# A nanobody against a gamma-glutamylcyclotransferase family protein

A valine on a β-strand offers its small, oily side chain to the binding loops of a nanobody. It belongs to our target, a gamma-glutamylcyclotransferase family protein from Salisediminibacterium. Every structure and every effect on binding described here is computed by a predictive model, and none is measured at the bench.

Target sequence: MMNELYVFVYGTLMEGESNHHLLAHAKKTEKRAATNGFLVDTGNGYPALVETGETATYGEVYQIEESDLPSLDQLEGYSGPGNLTNLYERKVQLVKGESGREYAAIVYVFQTDRGMVPIPGNDWRKRQ

Starting nanobody: EVQLVESGGGLVQAGGSLRLSCVASGITVEDSALAWYRQPPGNERDWVATIIEKEPLYADSVKGRFTVSRDNAKNTLYLQMNSLEPEDTATYYCWDLDRLIWGQGTLVTVSS

Modelled complex:
Amino acid sequence: MMNELYVFVYGTLMEGESNHHLLAHAKKTEKRAATNGFLVDTGNGYPALVETGETATYGEVYQIEESDLPSLDQLEGYSGPGNLTNLYERKVQLVKGESGREYAAIVYVFQTDRGMVPIPGNDWRKRQ
Amino acid sequence: EVQLVESGGGLVQAGGSLRLSCVASGITVEDSALAWYRQPPGNERDWVATIIEKEPLYADSVKGRFTVSRDNAKNTLYLQMNSLEPEDTATYYCWDLDRLIWGQGTLVTVSS
């Protein structure tokens, strides 16, 4: 049992998005936060954060329990470090909330852009 | 097999200092996101500090008193604890955030 385990979400897990139900029980600690990386459109109805670069991607922060990770991992297609079948990789990244608070938060990322189209403004909510 | 082994805990007077060590095997400390957590008696584990690449982060309660660092040659994570207070009494755990692996913990008791 842990206090202060956090996830940064930037796509379909955000409040109002299609997969948010997986975080419905979790406390949102930042309605707007930023982390390094840029967003690409996968073309499949969801974005990916490319972890390289020095631009900011925007999203939300939630406080979770370690027991929440299996369902998030399943959604993100993550089966452990370096597994070749992984859709996203799970890592921990520095995230700064609009409150000024900094987090070491779990983030699901791509390591490269895979030739996908960047999302202007690096904000899934503004994709249109 | 990945293992994290903490050491350096003990009894210390308020205002004193301790350095905790977390020796890792099966992973490379330099390449890992590692954290210190502490569990006060009868309480949940609270975050203390995390080191991500070269960036340390600290809980507000320990900022300015605690320093997290790595010794890559010894594959060891350190927590330097200064100006200890009785509220710092806890079992201190090293945690691999990427693999979700805990060490066994080292007890720190701060007497007034």
């Amino acid at each position: 049992m842990m206090n202060e385990l956090y996830v940064f979400v930037y796509g379909t897990l955000m409040e109002g998005e299609s997969n948010h139900h997986l975080l419905a029980h979790a406390k949102k600690t930042e309605k707007r936060a930023a982390t390094n990386g840029f967003l690409v459109d996968t073309g499949n109805g969801y974005p990916a954060l490319v972890e390289t670069g020095e631009t900011a991607t925007y999203g939300e922060v939630y406080q979770i329990e370690e027991s929440d990770l299996p369902s998030l991992d399943q959604l993100e297609g993550y089966s452990g470090p370096g597994n070749l079948t992984n859709l996203y990789e799970r890592k921990v990244q520095l995230v700064k909330g609009e409150s000024g608070r900094e987090y070491a938060a779990i983030v699901y990322v791509f390591q490269t852009d895979r030739g996908m189209v960047p999302i202007p403004g690096n904000d899934w909510r503004k994709r249109q | 097999e990945v293992q994290l082994v903490e050491s350096g805990g003990g009894l210390v007077q308020a205002g004193g200092s301790l350095r905790l060590s977390c020796v890792a095997s099966g992973i490379t400390v330099e390449d890992s996101a590692l954290a210190w957590y502490r569990q006060p008696p009868g309480n949940e584990r609270d975050w203390v500090a995390t080191i991500i690449e070269k960036e340390p982060l600290y809980a507000d309660s320990v900022k300015g008193r605690f320093t997290v660092s790595r010794d890559n040659a010894k594959n060891t994570l350190y927590l330097q604890m200064n100006s200890l207070e009785p509220e710092d009494t806890a079992t201190y755990y090293c945690w691999d955030l990427d693999r979700l692996i805990w060490g066994q913990g080292t007890l720190v008791t701060v007497s007034s």

Residues are numbered sequentially along each chain, without an antibody numbering scheme, and that valine is target Val92. The binder's loops, CDR1, CDR2 and CDR3, gather around it, while its framework meets the target's N-terminus. Each mutant is made from the working design, the best so far, and compared with it.

## p.Leu97Gln

Problem: Binder Leu97, in CDR3, rests against target Val92. Predicted gain, loss or no change from p.Leu97Gln?

Solution: A predicted loss, so leucine stays. No reliable bound arrangement emerges. A polar amide is probably a poor partner for valine's hydrocarbon.

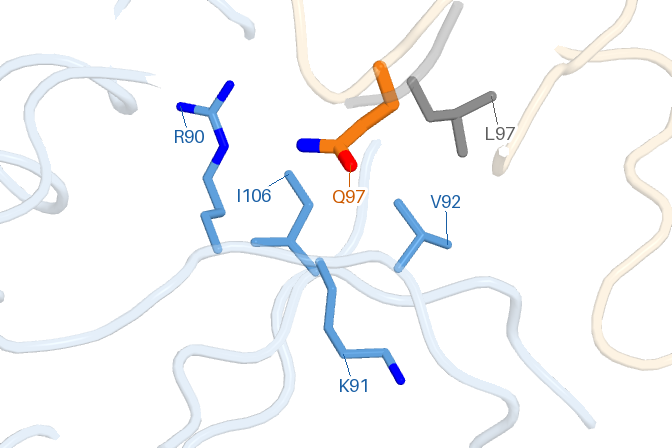
The p.Leu97Gln site, with the old side chain gray, the new one orange, and target Arg90, Lys91, Val92 and Ile106 blue. In every panel, a dashed line is a polar contact in that particular model; some don't hold up in repeat predictions, and the text doesn't count them.

## p.Asp98Ala and p.Leu100Glu

Problem: In CDR3, the backbone of Asp98 hydrogen-bonds to target Arg90, and Leu100 touches target Glu66 and Leu69. Should we worry that p.Asp98Ala with p.Leu100Glu might wreck predicted binding?

Solution: Yes, binding is predicted to worsen greatly, and both edits are dropped. The model cannot place the binder with confidence. Glutamate may repel target Glu66, but the two edits cannot be judged separately.

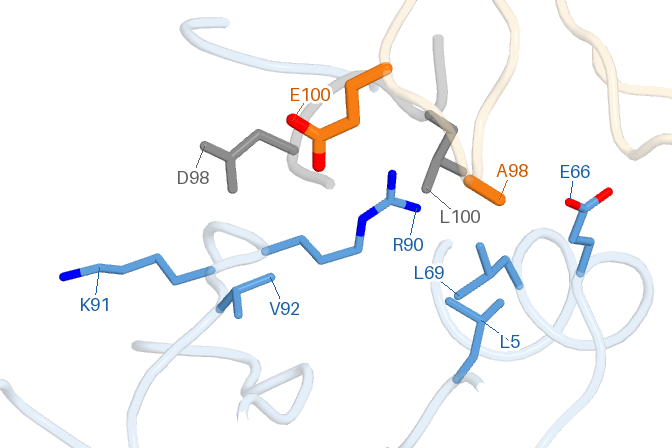
The p.Asp98Ala and p.Leu100Glu sites with target Glu66, Leu69 and Arg90.

## p.Leu100Ser

Problem: Binder Leu100 leans on Glu66 and Leu69 in a target helix. Is modelled binding worse or better with p.Leu100Ser?

Solution: Neither; it is predicted to be about the same, and leucine stays. Serine only grazes target Glu66, Leu69 and Arg90, while binder Arg99 gains contact with target Pro81, perhaps compensating.

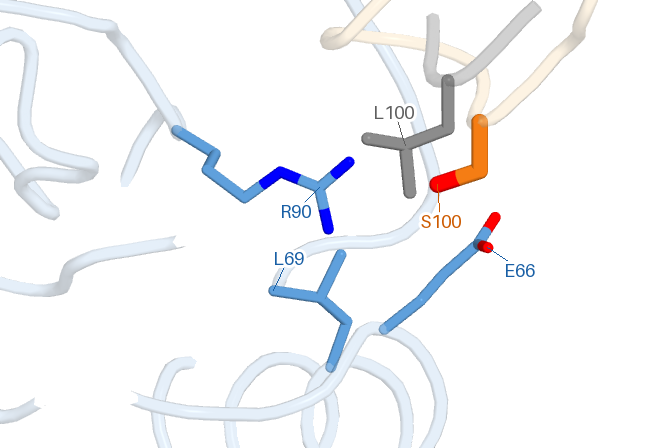
The p.Leu100Ser site with target Glu66, Leu69 and Arg90.

## p.Asp98Leu

Problem: Binder Asp98 holds target Arg90 through a backbone hydrogen bond. True or false: p.Asp98Leu strengthens predicted binding.

Solution: True, predicted binding improves, and this becomes the working design. Leucine keeps the bond and lies along target Arg90, Lys91 and Val92. Arginine and lysine have long hydrocarbon stems, which probably suit a nonpolar neighbour. Elsewhere, binder Glu53 gains a hydrogen bond to the backbone of target Leu94, and binder Leu57 leaves target Ala104.

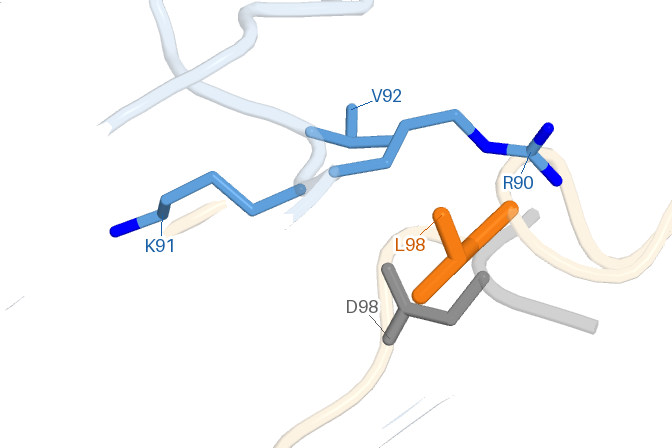
The p.Asp98Leu site with target Arg90, Lys91 and Val92.

## p.Leu100Ile

Problem: Binder Leu100 now touches target Leu5, Glu66 and Leu69. What would you expect from p.Leu100Ile?

Solution: Expect much weaker binding; leucine stays. The binder's placement becomes uncertain. Isoleucine branches closer to the backbone, which this version of CDR3 may accommodate poorly.

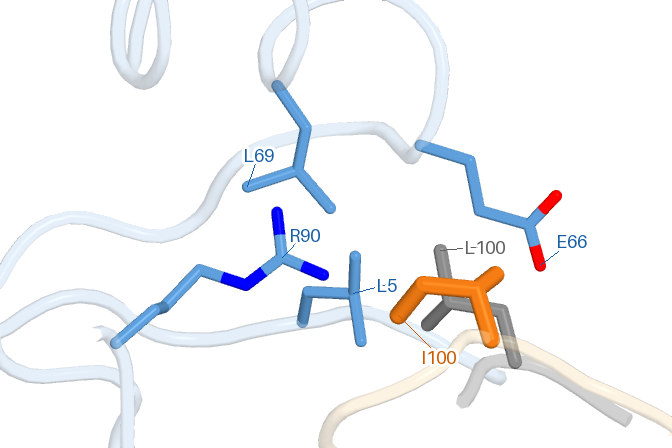
The p.Leu100Ile site with target Leu5, Glu66, Leu69 and Arg90.

## p.Leu57Val

Problem: Binder Leu57, in CDR2, covers target Leu94, Glu102 and Tyr103. With p.Leu57Val, is modelled binding tightened or loosened?

Solution: Loosened, by the look of the prediction, so the edit is dropped. Valine touches target Ala104 instead, and binder Glu53 and Glu55 lose hold of target Leu94. The framework gains contacts with target Met2 and Asn3, but these apparently cannot make up for valine's shorter reach.

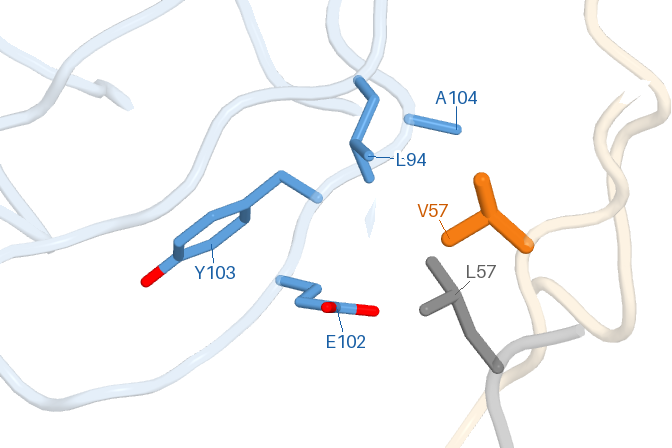
The p.Leu57Val site with target Leu94, Glu102, Tyr103 and Ala104.

## p.Leu100Trp

Problem: Binder Leu100 sits among target Leu5, Glu66 and Leu69. Computed gain, loss or no change from p.Leu100Trp?

Solution: A large computed loss, and the working design stands. No dependable complex emerges, possibly because the indole ring is too bulky beside the helix.

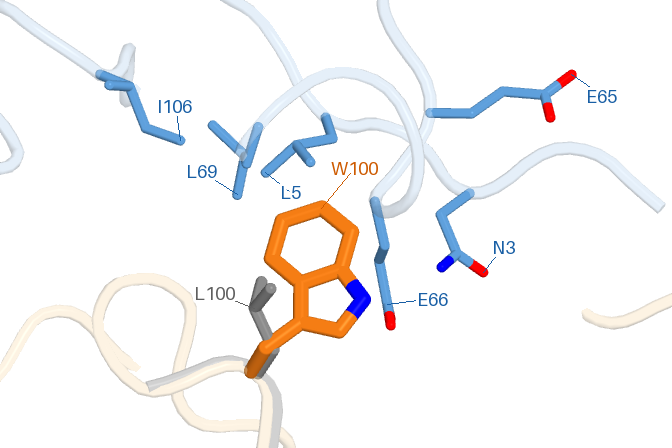
The p.Leu100Trp mutant laid onto the earlier design's pose, near target Leu5, Glu66 and Leu69.

## p.Ile52Leu

Problem: Binder Ile52, in CDR2, contacts target Val92, Gln93, Leu94 and Ala104. Should we fear for predicted binding with p.Ile52Leu?

Solution: Yes, it is predicted to worsen sharply, and isoleucine stays. The model finds no convincing placement, so contacts cannot explain why such a modest change costs this design so much.

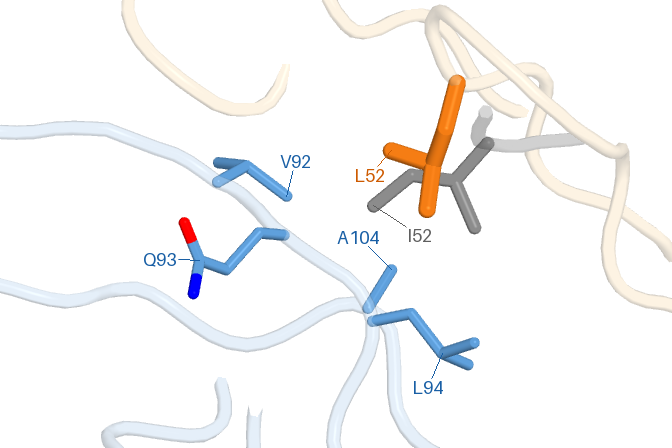
The p.Ile52Leu site with target Val92, Gln93, Leu94 and Ala104.

## p.Leu57Ser and p.Leu98Ile

Problem: Binder Leu57 meets target Leu94, Glu102 and Tyr103, while binder Leu98 lines target Arg90 to Val92 and hydrogen-bonds to Arg90. Is modelled binding worse or better with p.Leu57Ser plus p.Leu98Ile?

Solution: Far worse in the model, and neither is kept. The bound arrangement is unresolved. Serine removes nonpolar surface and isoleucine moves a branch; either or both could be responsible.

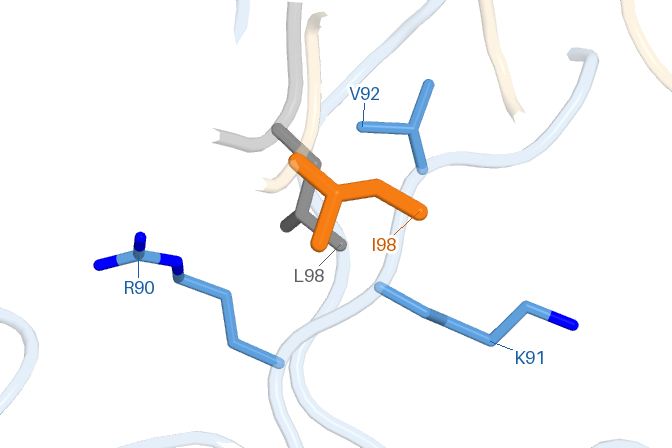
The p.Leu98Ile site with target Arg90, Lys91 and Val92.

## p.Leu57His

Problem: Binder Leu57 lies across target Leu94, Glu102 and Tyr103. True or false: p.Leu57His strengthens predicted binding.

Solution: False; predicted binding gets much weaker, and leucine stays. The new contacts cannot be read reliably, but a flat, polar ring plausibly fits these strands less well.

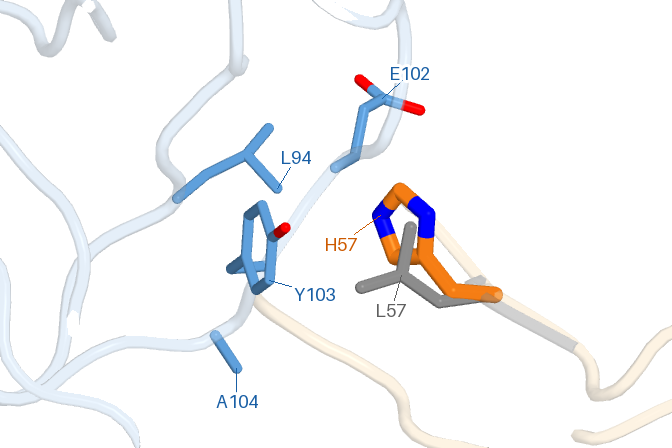
The p.Leu57His mutant laid onto the earlier design's pose, near target Leu94, Glu102 and Tyr103.

## p.Ala33Leu

Problem: Binder Ala33, in CDR1, touches target Val92. What would you expect if p.Ala33Leu were applied?

Solution: Expect far weaker binding; alanine stays. The model settles on no trustworthy complex. Where a methyl group already reaches the target, leucine probably crowds the interface.

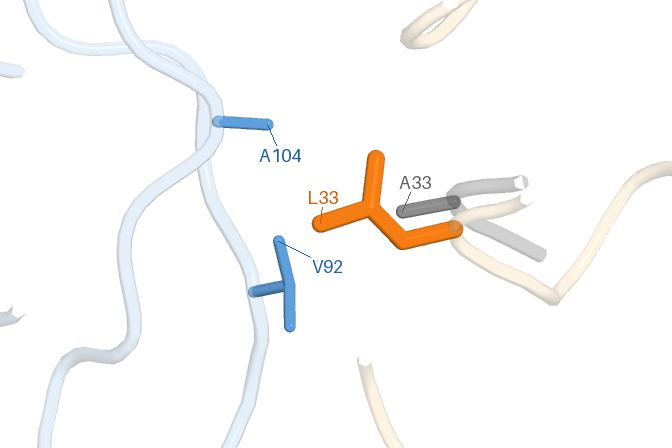
The p.Ala33Leu mutant laid onto the earlier design's pose, near target Val92 and Ala104.

## p.Leu57Ile

Problem: Binder Leu57 rests on target Leu94, Glu102 and Tyr103. Does p.Leu57Ile tighten or loosen computed binding?

Solution: It loosens computed binding greatly and is discarded. The binder's position is left in doubt. Since the two residues are isomers, shape seems to matter here beyond oiliness.

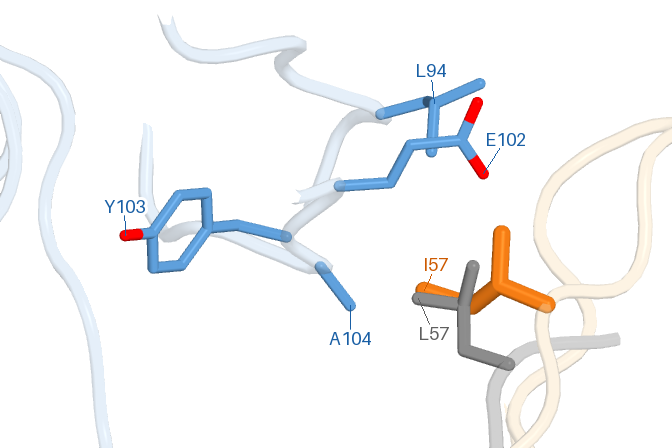
The p.Leu57Ile site with target Leu94, Glu102, Tyr103 and Ala104.

## p.Ile52Val

Problem: Binder Ile52 spans target Val92, Gln93, Leu94 and Ala104. Predicted gain, loss or no change from p.Ile52Val?

Solution: A predicted gain, and valine enters the working design. It touches the same residues with one carbon fewer, so the contacts do not explain the improvement.

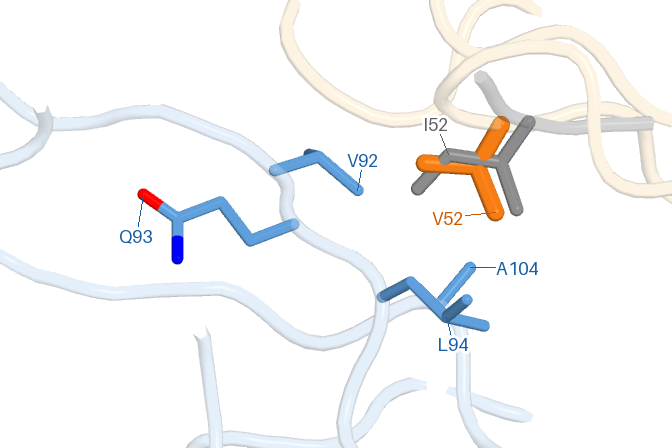
The p.Ile52Val site with target Val92, Gln93, Leu94 and Ala104.

## p.Tyr58Pro

Problem: Binder Tyr58, in CDR2, makes no lasting contact with the target. Should we worry that p.Tyr58Pro might wreck modelled binding?

Solution: No, it seems to leave modelled binding alone, and tyrosine stays. Proline does not engage the target either, which may be why so drastic a swap matters little.

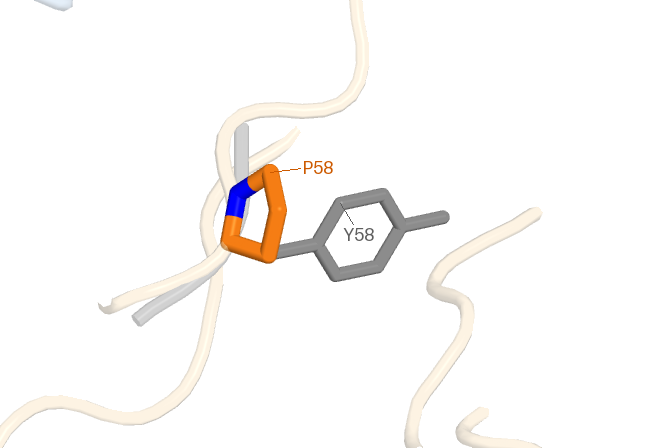
The p.Tyr58Pro site, with no target residue near enough to draw.

## p.Ala33Met

Problem: Binder Ala33 sets its methyl against target Val92. Is predicted binding worse or better with p.Ala33Met?

Solution: Much worse, by prediction, so alanine remains. Methionine still touches Val92, and binder Trp95 gains target Glu66, but binder Leu98 no longer nestles against target Arg90. The extra bulk may displace CDR3.

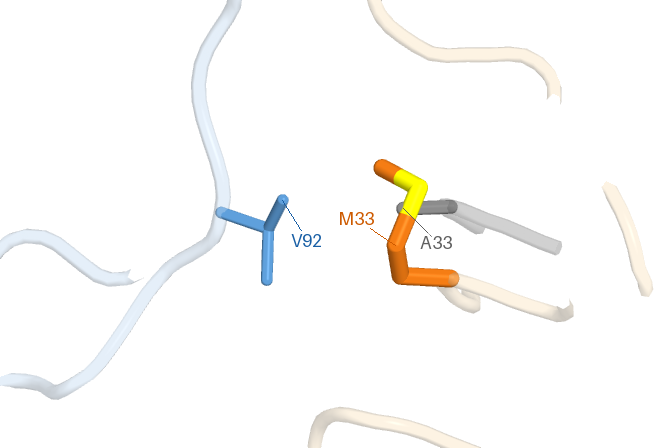
The p.Ala33Met site with target Val92.

## p.Glu55Lys and p.Leu97Phe

Problem: Binder Glu55, in CDR2, touches target Leu94 and sits near the like charge of target Glu102. Binder Leu97 touches target Val92. True or false: p.Glu55Lys with p.Leu97Phe strengthens predicted binding.

Solution: True, predicted binding improves, and both are carried forward. Lys55 forms a salt bridge with Glu102. Phe97 reaches target Leu5, Val92 and Ile106, and its backbone hydrogen-bonds to target Arg90. Framework contacts shift, while binder Leu98 and Leu100 lose packing against target Arg90 and Glu66, respectively. Reversing a repulsion and filling a hydrophobic patch are both plausible benefits, but neither is tested alone.

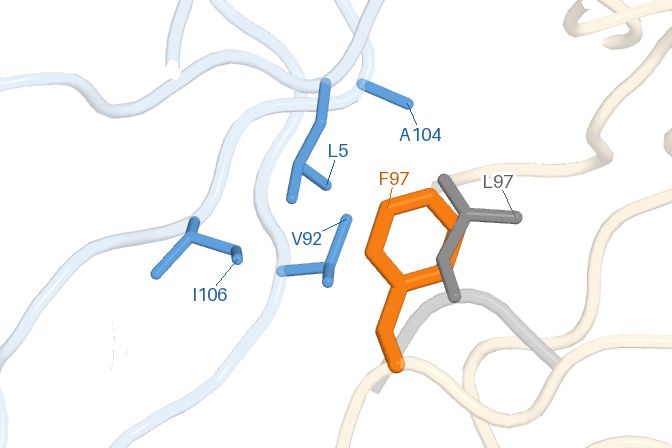
The p.Leu97Phe site with target Leu5, Val92, Ala104 and Ile106.

## p.Leu100Ile alongside Phe97

Problem: Binder Leu100 now touches only target Leu69. What would you expect from p.Leu100Ile in this setting?

Solution: Expect roughly unchanged binding; leucine stays. Isoleucine contacts target Glu66, Leu69 and Arg90. An edit that is very costly in the earlier design is tolerated here, presumably because the intervening edits change how CDR3 sits.

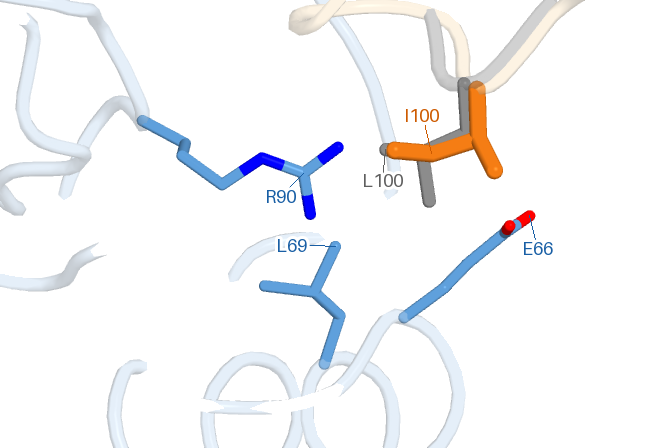
The p.Leu100Ile site with target Glu66, Leu69 and Arg90.

## p.Leu57Ala

Problem: Binder Leu57 now covers target Leu94, Glu102, Tyr103 and Ala104. With p.Leu57Ala, is modelled binding tightened or loosened?

Solution: Greatly loosened in the model, so leucine is retained. Alanine merely brushes Leu94. Binder Lys55 trades its salt bridge for contact with Leu94, binder Val52 loses Ala104, and binder Glu53 loses its hydrogen bond. Leucine seems to brace the surrounding loop.

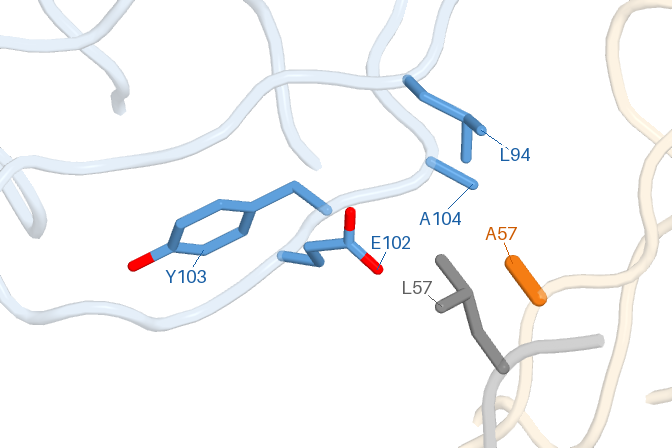
The p.Leu57Ala site with target Leu94, Glu102, Tyr103 and Ala104.

## p.Val52Leu

Problem: Binder Val52 meets target Val92, Gln93, Leu94 and Ala104. Computed gain, loss or no change from p.Val52Leu?

Solution: A computed gain, and the edit is kept. Leucine has the same partners. Binder Lys55 adds target Leu94, binder Leu98 exchanges target Lys91 for Pro81 and Arg90, and binder Glu53 loses its bond to Leu94. This mutant differs from the earlier Leu52 mutant only by Lys55 and Phe97, so one or both apparently create a fit that suits leucine.

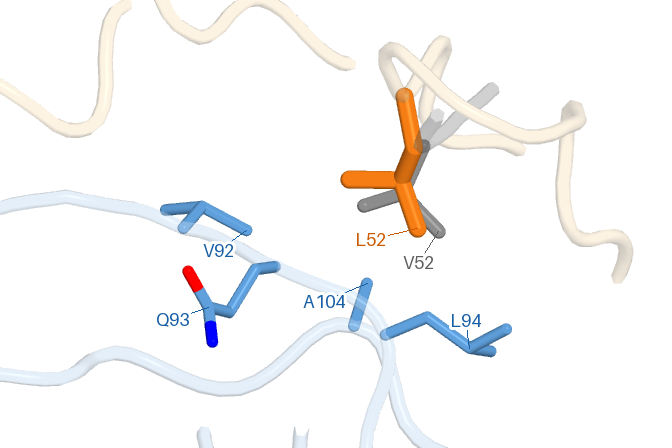
The p.Val52Leu site with target Val92, Gln93, Leu94 and Ala104.

## The resulting design

The best design carries p.Ile52Leu, p.Glu55Lys, p.Leu97Phe and p.Asp98Leu. It is predicted to bind far better than the starting nanobody, with a confidently modelled interface.

Final sequence: EVQLVESGGGLVQAGGSLRLSCVASGITVEDSALAWYRQPPGNERDWVATILEKKPLYADSVKGRFTVSRDNAKNTLYLQMNSLEPEDTATYYCWDFLRLIWGQGTLVTVSS

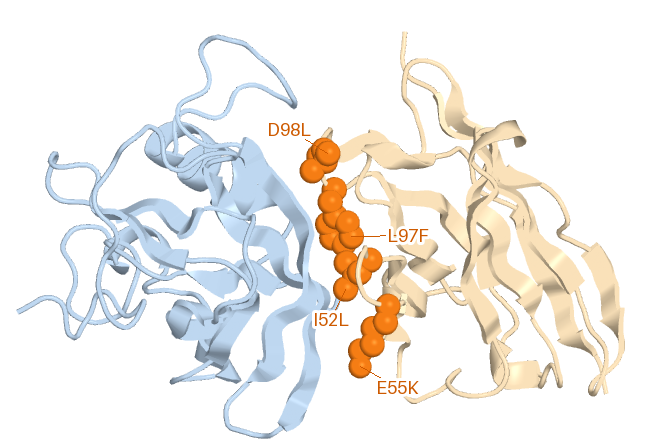
The whole final complex, with the target pale blue, the binder pale orange and the changed side chains as orange spheres.

## What does this target want?

The predictions favor closely fitted nonpolar side chains over the strands bearing target Val92, Leu94, Ala104 and Ile106. In CDR3, that means Leu98 and Phe97, both making backbone hydrogen bonds to target Arg90. Phe97 is favored together with CDR2's Lys55, whose positive charge faces target Glu102. The unedited framework holds the target's N-terminus.

Binder position 57 favors leucine over every shorter, polar or differently branched replacement tried. Position 33 favors small alanine, with leucine and methionine both costly. Position 52 takes an aliphatic side chain whose best shape depends on its company: valine before Lys55 and Phe97 arrive, leucine afterwards. Position 100 tolerates serine or isoleucine in some settings, though nothing tried beats leucine.

The predictions argue against glutamine at binder position 97, added bulk at 33, tryptophan at 100 and trimming Leu57. They also warn against treating leucine, isoleucine and valine as interchangeable on this surface.